A binder for the lysozyme inhibitor LprI-like N-terminal domain-containing protein from Sphingopyxis faced a chemically mixed site. Aliphatic and aromatic side chains lay among charged and polar ones, spread over helices and loops, and a 64-residue minibinder had to complement them with a single surface.

Target sequence: MILALFYLAVAVAEDSPVDCDNQRYQVEMNYCAGKAYEVADAALNAQWKLTVAEMRSRDKMIDRRYDSQPTHYDTLLAAQRAWLTYRDQQCLTESFAARGGSMAPMLHSGCMERLTEARTAELKALVEEY

Starting binder sequence: MTAEEKYQIVKAKAKAEVREAKANGDEELGYDAIHYYEGYSGDEIGLDYPGAFKFLVEMLNLLA

This is the structural model for those sequences.
């Protein structure tokens, strides 16, 4: 909770030509949604590095005398590539609710933020033991 | 004319209008210009969303 509040305040309060707590115009809404996605993307990239390191560590423990299945890293990478394609196409589709309109960039960025945050949680769960 | 050359021309026009709006203290005129060129860049030049966002950030920083 405290880290989430600090994280949000840092992302919104610094270096912004726009007050994202008081958006008045669509260009401001597009900007603030895009900045929120940038924050989510940075968090995904940070979690990706941690999840990759864990998967590579687990791969060292595979006993190849008895296990010929793909490595943890290989299936993780394949899943991430498929997810990137899914995210991009899904968010294009969601932006088409305002196809040709000034809201489309905001809808696209909101979708990108949402799916990216969800994926970060999935990647984090992979390094936690279930 | 290449898409990159066309983009640089459009960007220069957008910057000129935003600078004029800033110099006159006309925030709404600046936002109107940014809105117009954001749409034009997507429709006529084919900027993807990352490119359109980079343009938007640059223009808003210029207006601020």
């Amino acid at each position: 909770m405290i880290l989430a509040l600090f994280y949000l305040a840092v992302a919104v309060a610094e270096d912004s030509p726009v007050d994202c707590d008081n958006q008045r115009y669509q260009v401001e809404m597009n900007y603030c949604a895009g900045k929120a996605y940038e924050v989510a993307d940075a968090a995904l990239n940070a979690q990706w590095k941690l999840t990759v390191a864990e998967m590579r560590s687990r791969d060292k423990m595979i006993d190849r005398r008895y296990d010929s299945q793909p490595t943890h890293y290989d299936t993780l990478l394949a899943a991430q590539r498929a997810w990137l394609t899914y995210r991009d196409q899904q968010c294009l589709t969601e932006s088409f609710a305002a196809r040709g309109g000034s809201m489309a960039p905001m809808l696209h960025s909101g979708c990108m933020e949402r799916l990216t945050e969800a994926r970060t949680a999935e990647l984090k769960a992979l390094v936690e033991e279930y | 004319m290449t898409a990159e050359e066309k983009y640089q021309i459009v960007k220069a026009k957008a910057k000129a209008e935003v600078r004029e709006a800033k110099a006159n203290g006309d925030e709404e005129l600046g936002y109107d210009a940014i809105h117009y060129y954001e749409g034009y860049s997507g429709d006529e030049i084919g900027l993807d969303y990352p490119g359109a966002f980079k343009f938007l950030v640059e223009m808003l920083n210029l207006l601020a």

All structures and outcomes described here were predicted by computation, and none was measured experimentally. Each step made one swap in the reference, the best design up to that point, and was judged against it.

In step 1, the swap A64E was predicted to weaken binding. The alanine at the binder's C-terminus had rested against target P17. The glutamate variant could not be placed on the target with confidence, so the idea that a charge was unwelcome beside the nonpolar proline ring remained an inference.

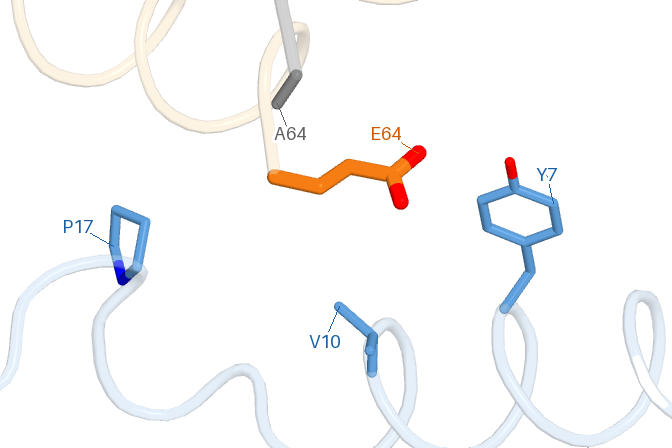
The A64E swap near target Y7, V10 and P17, with the old side chain in gray, the new one in orange and target residues in blue. Only one of the repeated predictions is pictured each time, with dashes for its possible hydrogen bonds; some don't hold up in repeat predictions, and the text doesn't count them.

With H35E in step 2, the modelled interface improved. The histidine, in binder helix 2, had only leaned on target S102. Glutamate kept that contact, added a hydrogen bond to the serine and reached target V27, which binder I34 now also touched. A carboxylate on a flexible stem probably suited a spot where a hydrogen-bond donor lay near a nonpolar side chain. H35E was carried forward.

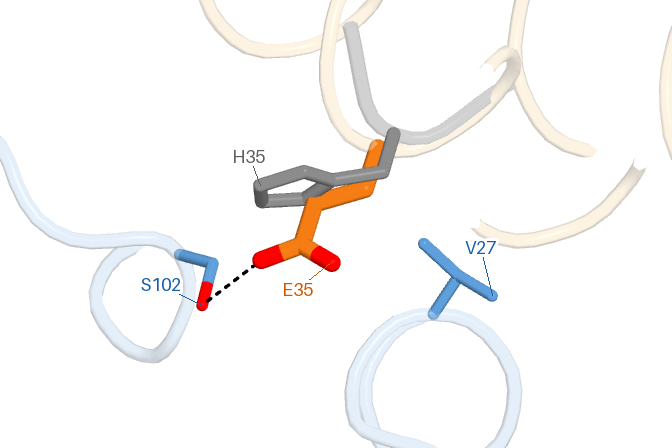
H35E with target V27 and S102.

Step 3 introduced L56Q, which underperformed in silico. In binder helix 3, leucine had fitted against target V27, N30 and Y31. Glutamine still touched target Y31 and hydrogen-bonded to the V27 backbone, but binder Y31 and I34 lost contact with that valine, and binder E38 lost its hydrogen bond to target N30. The new polar contact apparently did not repay the disturbed packing.

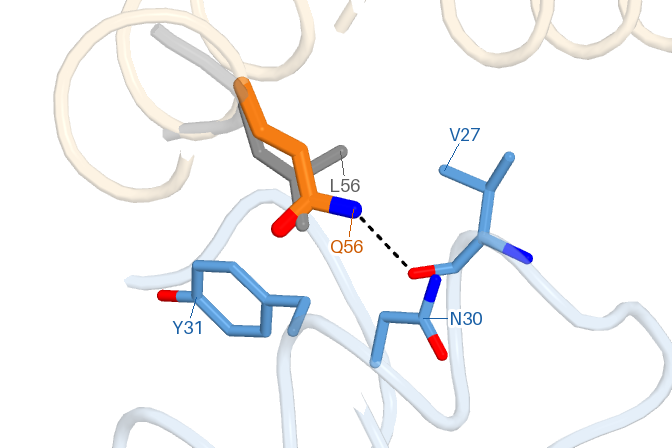
L56Q beside target V27, N30 and Y31.

In step 4, F53H left predicted binding about the same. The helix 3 phenylalanine had lain across target Y31, G34, K35 and E38. Histidine stayed on target G34 and K35, lost the tyrosine and formed a hydrogen bond to target E38, while binder Y49 gained contact with target L92. Gains and losses may have cancelled, and the reference kept phenylalanine.

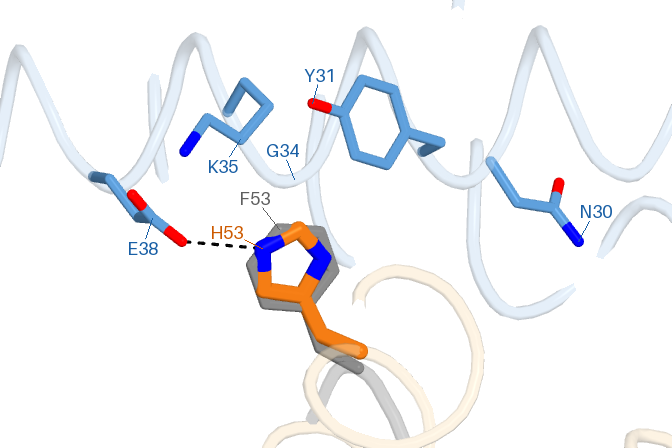
F53H with target N30, Y31, G34, K35 and E38.

The Y31L variant of step 5 performed on a par with the reference in silico. Binder Y31, in helix 2, had contacted target Y25, V27 and E28, with a hydrogen bond to the glutamate. Leucine retained only Y25 and V27, suggesting that nonpolar cover of those residues mattered more than the hydrogen bond. The swap was not adopted.

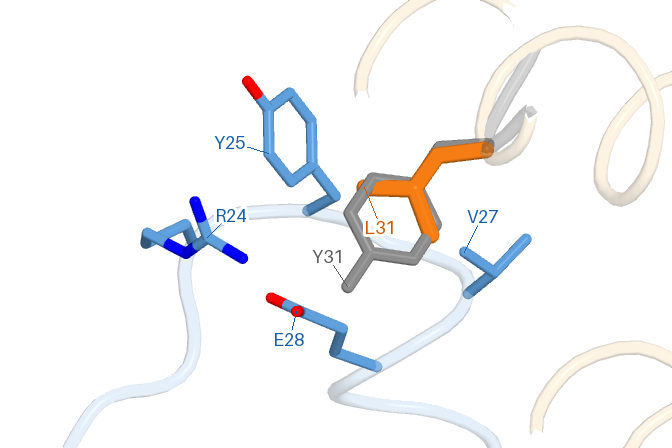
Binder Y31L near target R24, Y25, V27 and E28.

E38L, in step 6, made no clear difference to predicted binding. Binder E38 in helix 2 had hydrogen-bonded to target N30, whereas leucine only grazed target N30 and S102. That bond seemed to add little, perhaps because water could satisfy both partners nearly as well. The glutamate stayed.

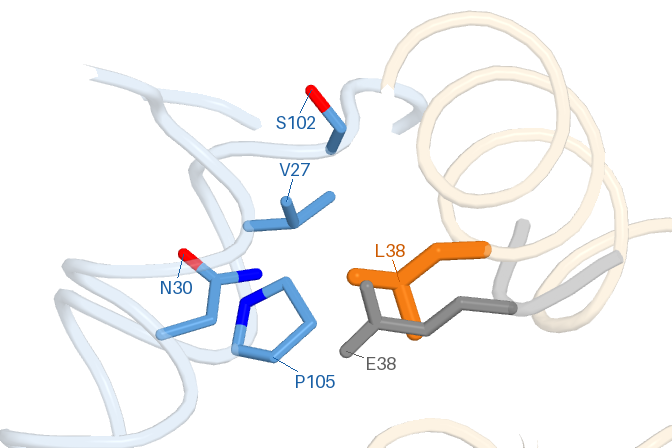
Binder E38L with target V27, N30, S102 and P105.

At step 7, L60Y gave a variant expected to be a much weaker binder. The helix 3 leucine had nestled among target P17, V18 and Y31. No reliable placement emerged for the variant, so its contacts were unknown, but a longer, rigid ring with a polar tip may not have fitted this nonpolar patch.

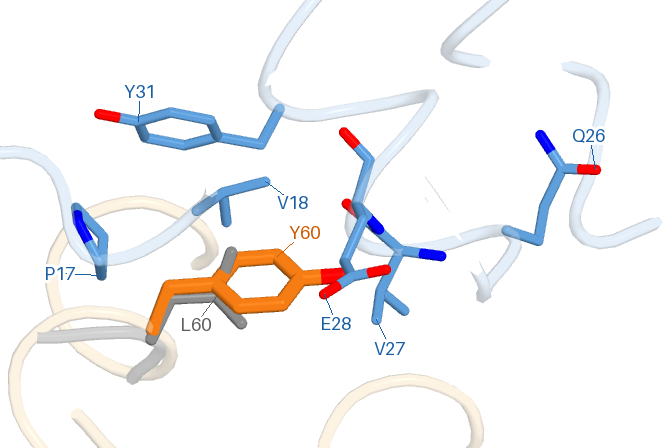
L60Y laid onto the reference pose, with target P17, V18, Q26, V27, E28 and Y31.

The modelled interface deteriorated sharply with F53P in step 8. The swap removed the ring that had covered target Y31, G34, K35 and E38, and the arrangement of the complex became uncertain. Proline lacks the backbone amide hydrogen that a helix uses, so it may also have distorted binder helix 3.

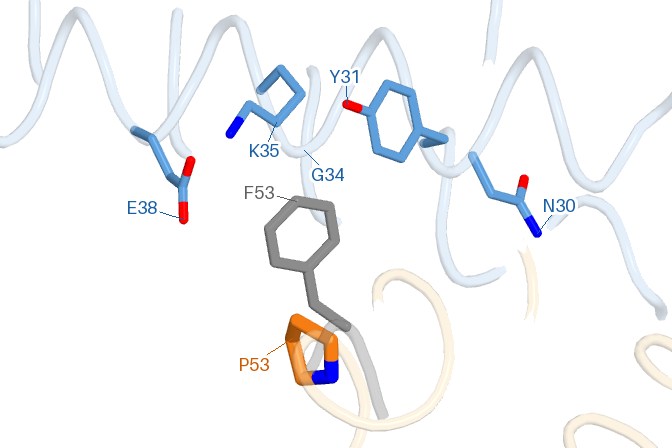
F53P superimposed on the reference pose, beside target N30, Y31, G34, K35 and E38.

In step 9, L56A was predicted to weaken binding. Where leucine had met target V27, N30 and Y31, alanine made no persistent contact, although binder L60 now touched the valine. Together with the glutamine result, this suggested that position 56 needed both reach and nonpolar character.

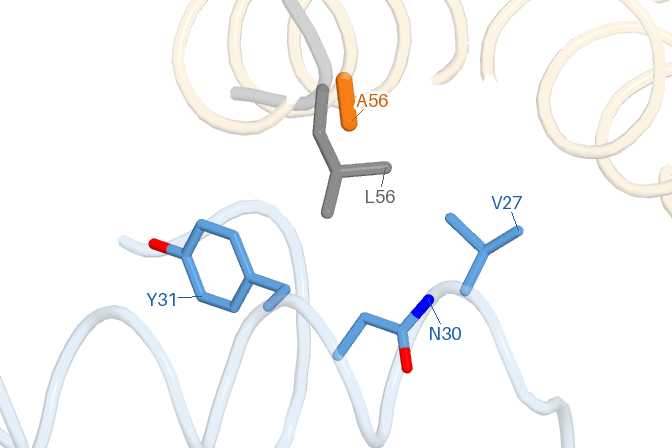
L56A with target V27, N30 and Y31.

G39N, the swap in step 10, outperformed the reference in silico. The helix 2 glycine had made no lasting contact, and asparagine only brushed the target loop of G100, G101 and S102. Such light contact did not explain the gain by itself, though replacing a flexible glycine may have steadied the helix. G39N joined H35E in the reference.

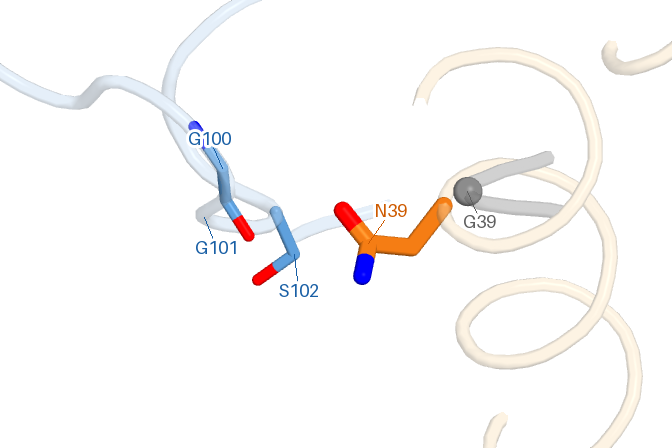
G39N next to target G100, G101 and S102.

The F53Q variant in step 11 was expected to be a weaker binder. Glutamine touched target G34 and hydrogen-bonded to the backbone of target Y31, but gave up the ring's packing against target Y31, K35 and E38. Glycine leaves an open patch on a helix surface, and a broad ring probably covered the one at G34 better than a narrow amide did.

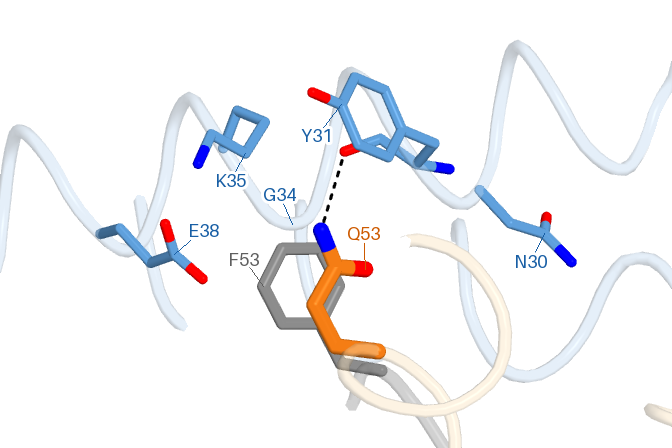
F53Q near target N30, Y31, G34, K35 and E38.

Step 12 tested F53L, and the modelled interface deteriorated. Leucine preserved contact with target Y31, G34 and E38 but not K35, and binder Y49 no longer packed against target S95. Hydrophobicity alone therefore seemed insufficient at position 53, where the size and flatness of phenylalanine may also have counted.

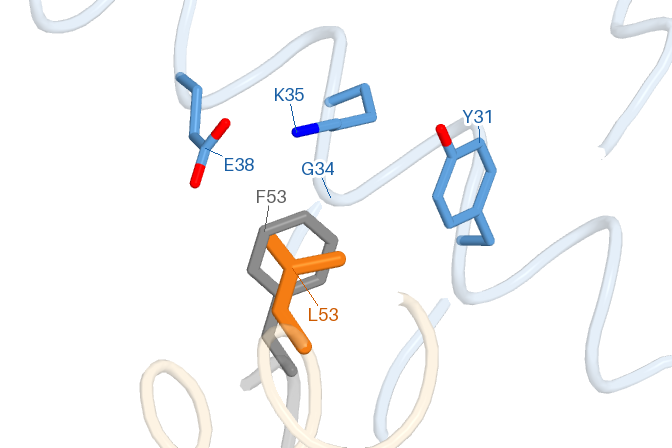
F53L with target Y31, G34, K35 and E38.

Y49Q underperformed in silico in step 13. The helix 3 tyrosine had sat against target L92, S95, P105 and H108 and hydrogen-bonded to the serine. Glutamine kept only H108. Aromatic rings pack well against proline and leucine, and the loss of that surface was the likely cost.

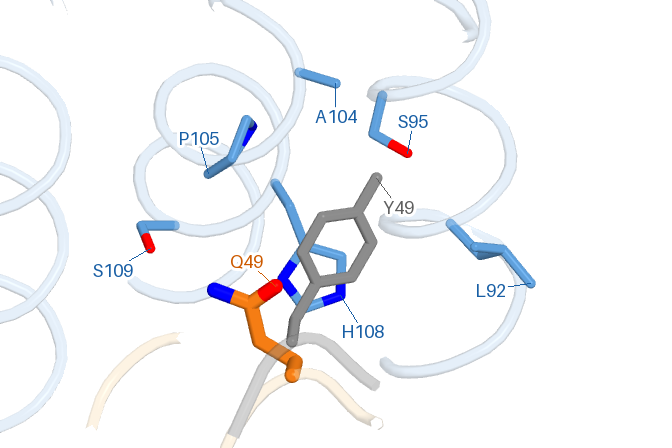
Y49Q among target L92, S95, A104, P105, H108 and S109.

In step 14, F53H was made on the reference that now carried G39N, and it was predicted to weaken binding greatly. As in step 4, histidine lay on target G34 and K35, hydrogen-bonded to target E38 and lost target Y31. These contacts did not explain why a previously neutral swap fared so badly, but histidine was evidently no dependable substitute for phenylalanine.

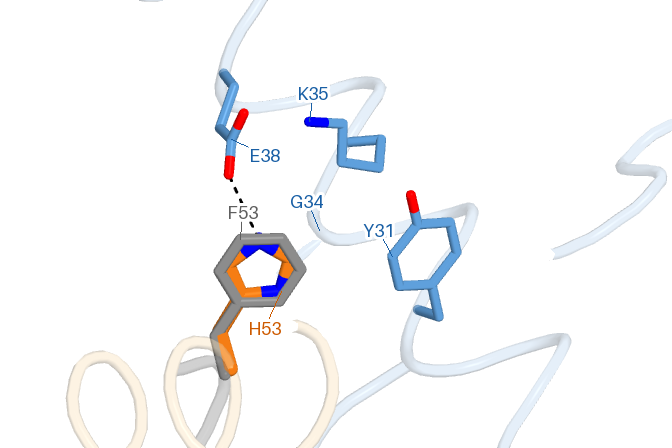
F53H beside target Y31, G34, K35 and E38.

The step 15 swap, D43N, was predicted to strengthen binding. Aspartate in binder helix 2 had scarcely reached target G100, whereas asparagine settled against it and formed a hydrogen bond to its backbone. The two side chains are similar in size, but the amide can donate a hydrogen bond to a backbone carbonyl and is cheaper to remove from water, which plausibly accounted for the gain. D43N was retained alongside H35E and G39N.

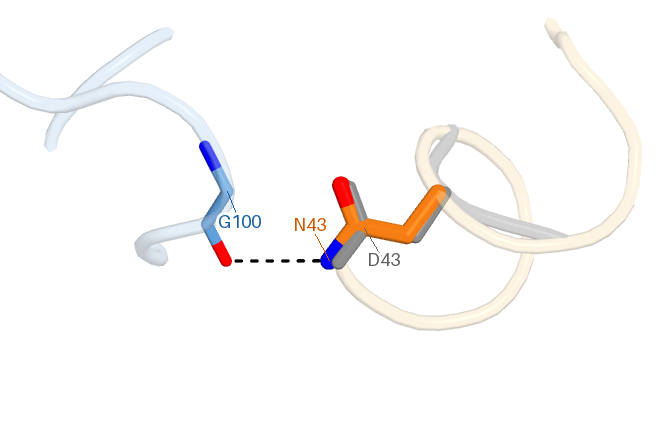
D43N with target G100.

When L56Q was applied to this reference in step 16, the modelled interface deteriorated severely. Leucine's packing against target V27, N30 and Y31 shrank to N30 alone, plus a hydrogen bond to the backbone of target Y31. Binder F53 also lost that tyrosine, binder Y31 lost target V27, and binder E38 lost its bond to target N30. As in step 3, a polar group here appeared to unsettle neighbouring contacts.

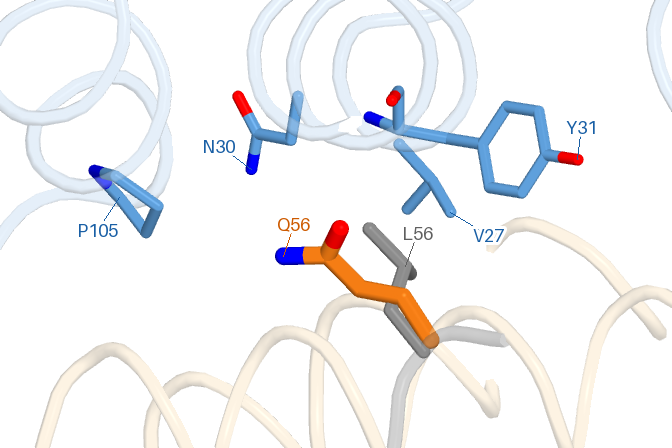
L56Q near target V27, N30, Y31 and P105.

F53D, in step 17, yielded a design expected to be a far weaker binder. The ring's contacts vanished, and aspartate put a negative charge close to target E38. Despite some new packing elsewhere, the hydrogen bonds from binder N43 to target G100 and from binder Y49 to target S95 were lost. Charge repulsion probably compounded the loss of the ring.

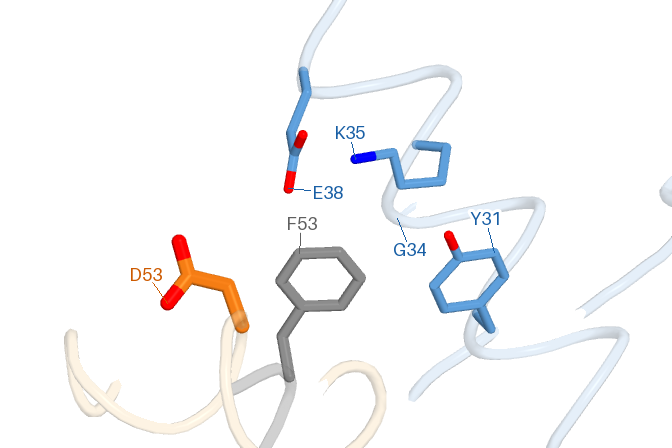
F53D with target Y31, G34, K35 and E38.

In step 18, Y49H underperformed by a wide margin in silico. Tyrosine had engaged target L92, S95, A104, P105 and H108, while histidine held no consistent contact. Binder L47 picked up target A104 and P105, but binder N43 lost its hydrogen bond to target G100. The smaller, more polar ring seemed unable to occupy this patch.

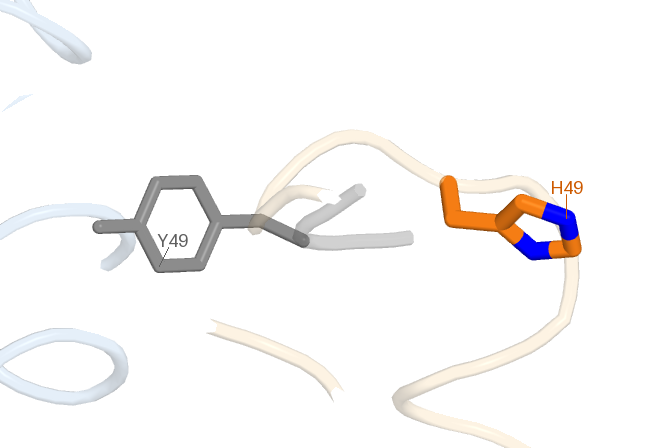
Y49H with the old binder laid onto the new pose and no target residue near enough to be drawn.

Predicted binding was essentially unchanged by Y49F in step 19. Phenylalanine reproduced the packing against target L92, S95, A104, P105 and H108, without the hydrogen bond to S95. Set beside the glutamine and histidine variants, this implied that the six-membered ring mattered and the hydroxyl was dispensable. The reference kept tyrosine.

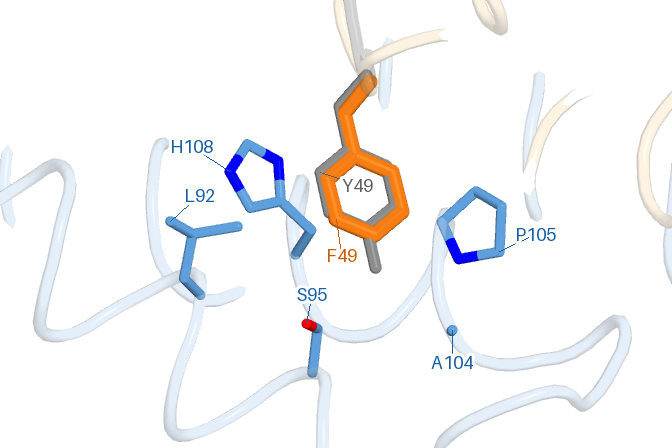
Y49F among target L92, S95, A104, P105 and H108.

The best design of the series carried H35E, G39N and D43N and was expected to be a much stronger binder than the starting design. In its confidently predicted interface, binder N39 and N43 both hydrogen-bonded to the backbone of target G100, and binder E27 formed a salt bridge with target R24.

Final binder sequence: MTAEEKYQIVKAKAKAEVREAKANGDEELGYDAIEYYENYSGNEIGLDYPGAFKFLVEMLNLLA

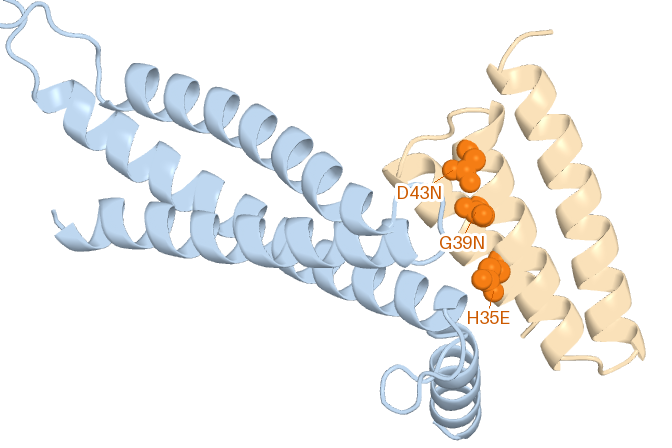
The whole final complex, with the target in pale blue, the binder in pale orange and side chains that differ from the start as orange spheres.

Overall, the predictions favored a binder that anchored itself through nonpolar side chains on helix 3. They preferred tyrosine or phenylalanine at position 49 against the patch around target P105, phenylalanine at 53 over target G34, leucine at 56 against target V27, N30 and Y31, and leucine at 60 beside target P17 and V18. On helix 2 they favored polar partners for the target's G100 to S102 loop, namely glutamate at 35 and asparagine at 39 and 43, while binder positions 31 and 38 each tolerated leucine. They disfavored smaller or more polar replacements at 49, 53 and 56, especially histidine at 49 and proline or aspartate at 53, as well as tyrosine at 60 and glutamate at 64. New hydrogen bonds accompanied predicted gains when they added to existing packing, but not when they took its place.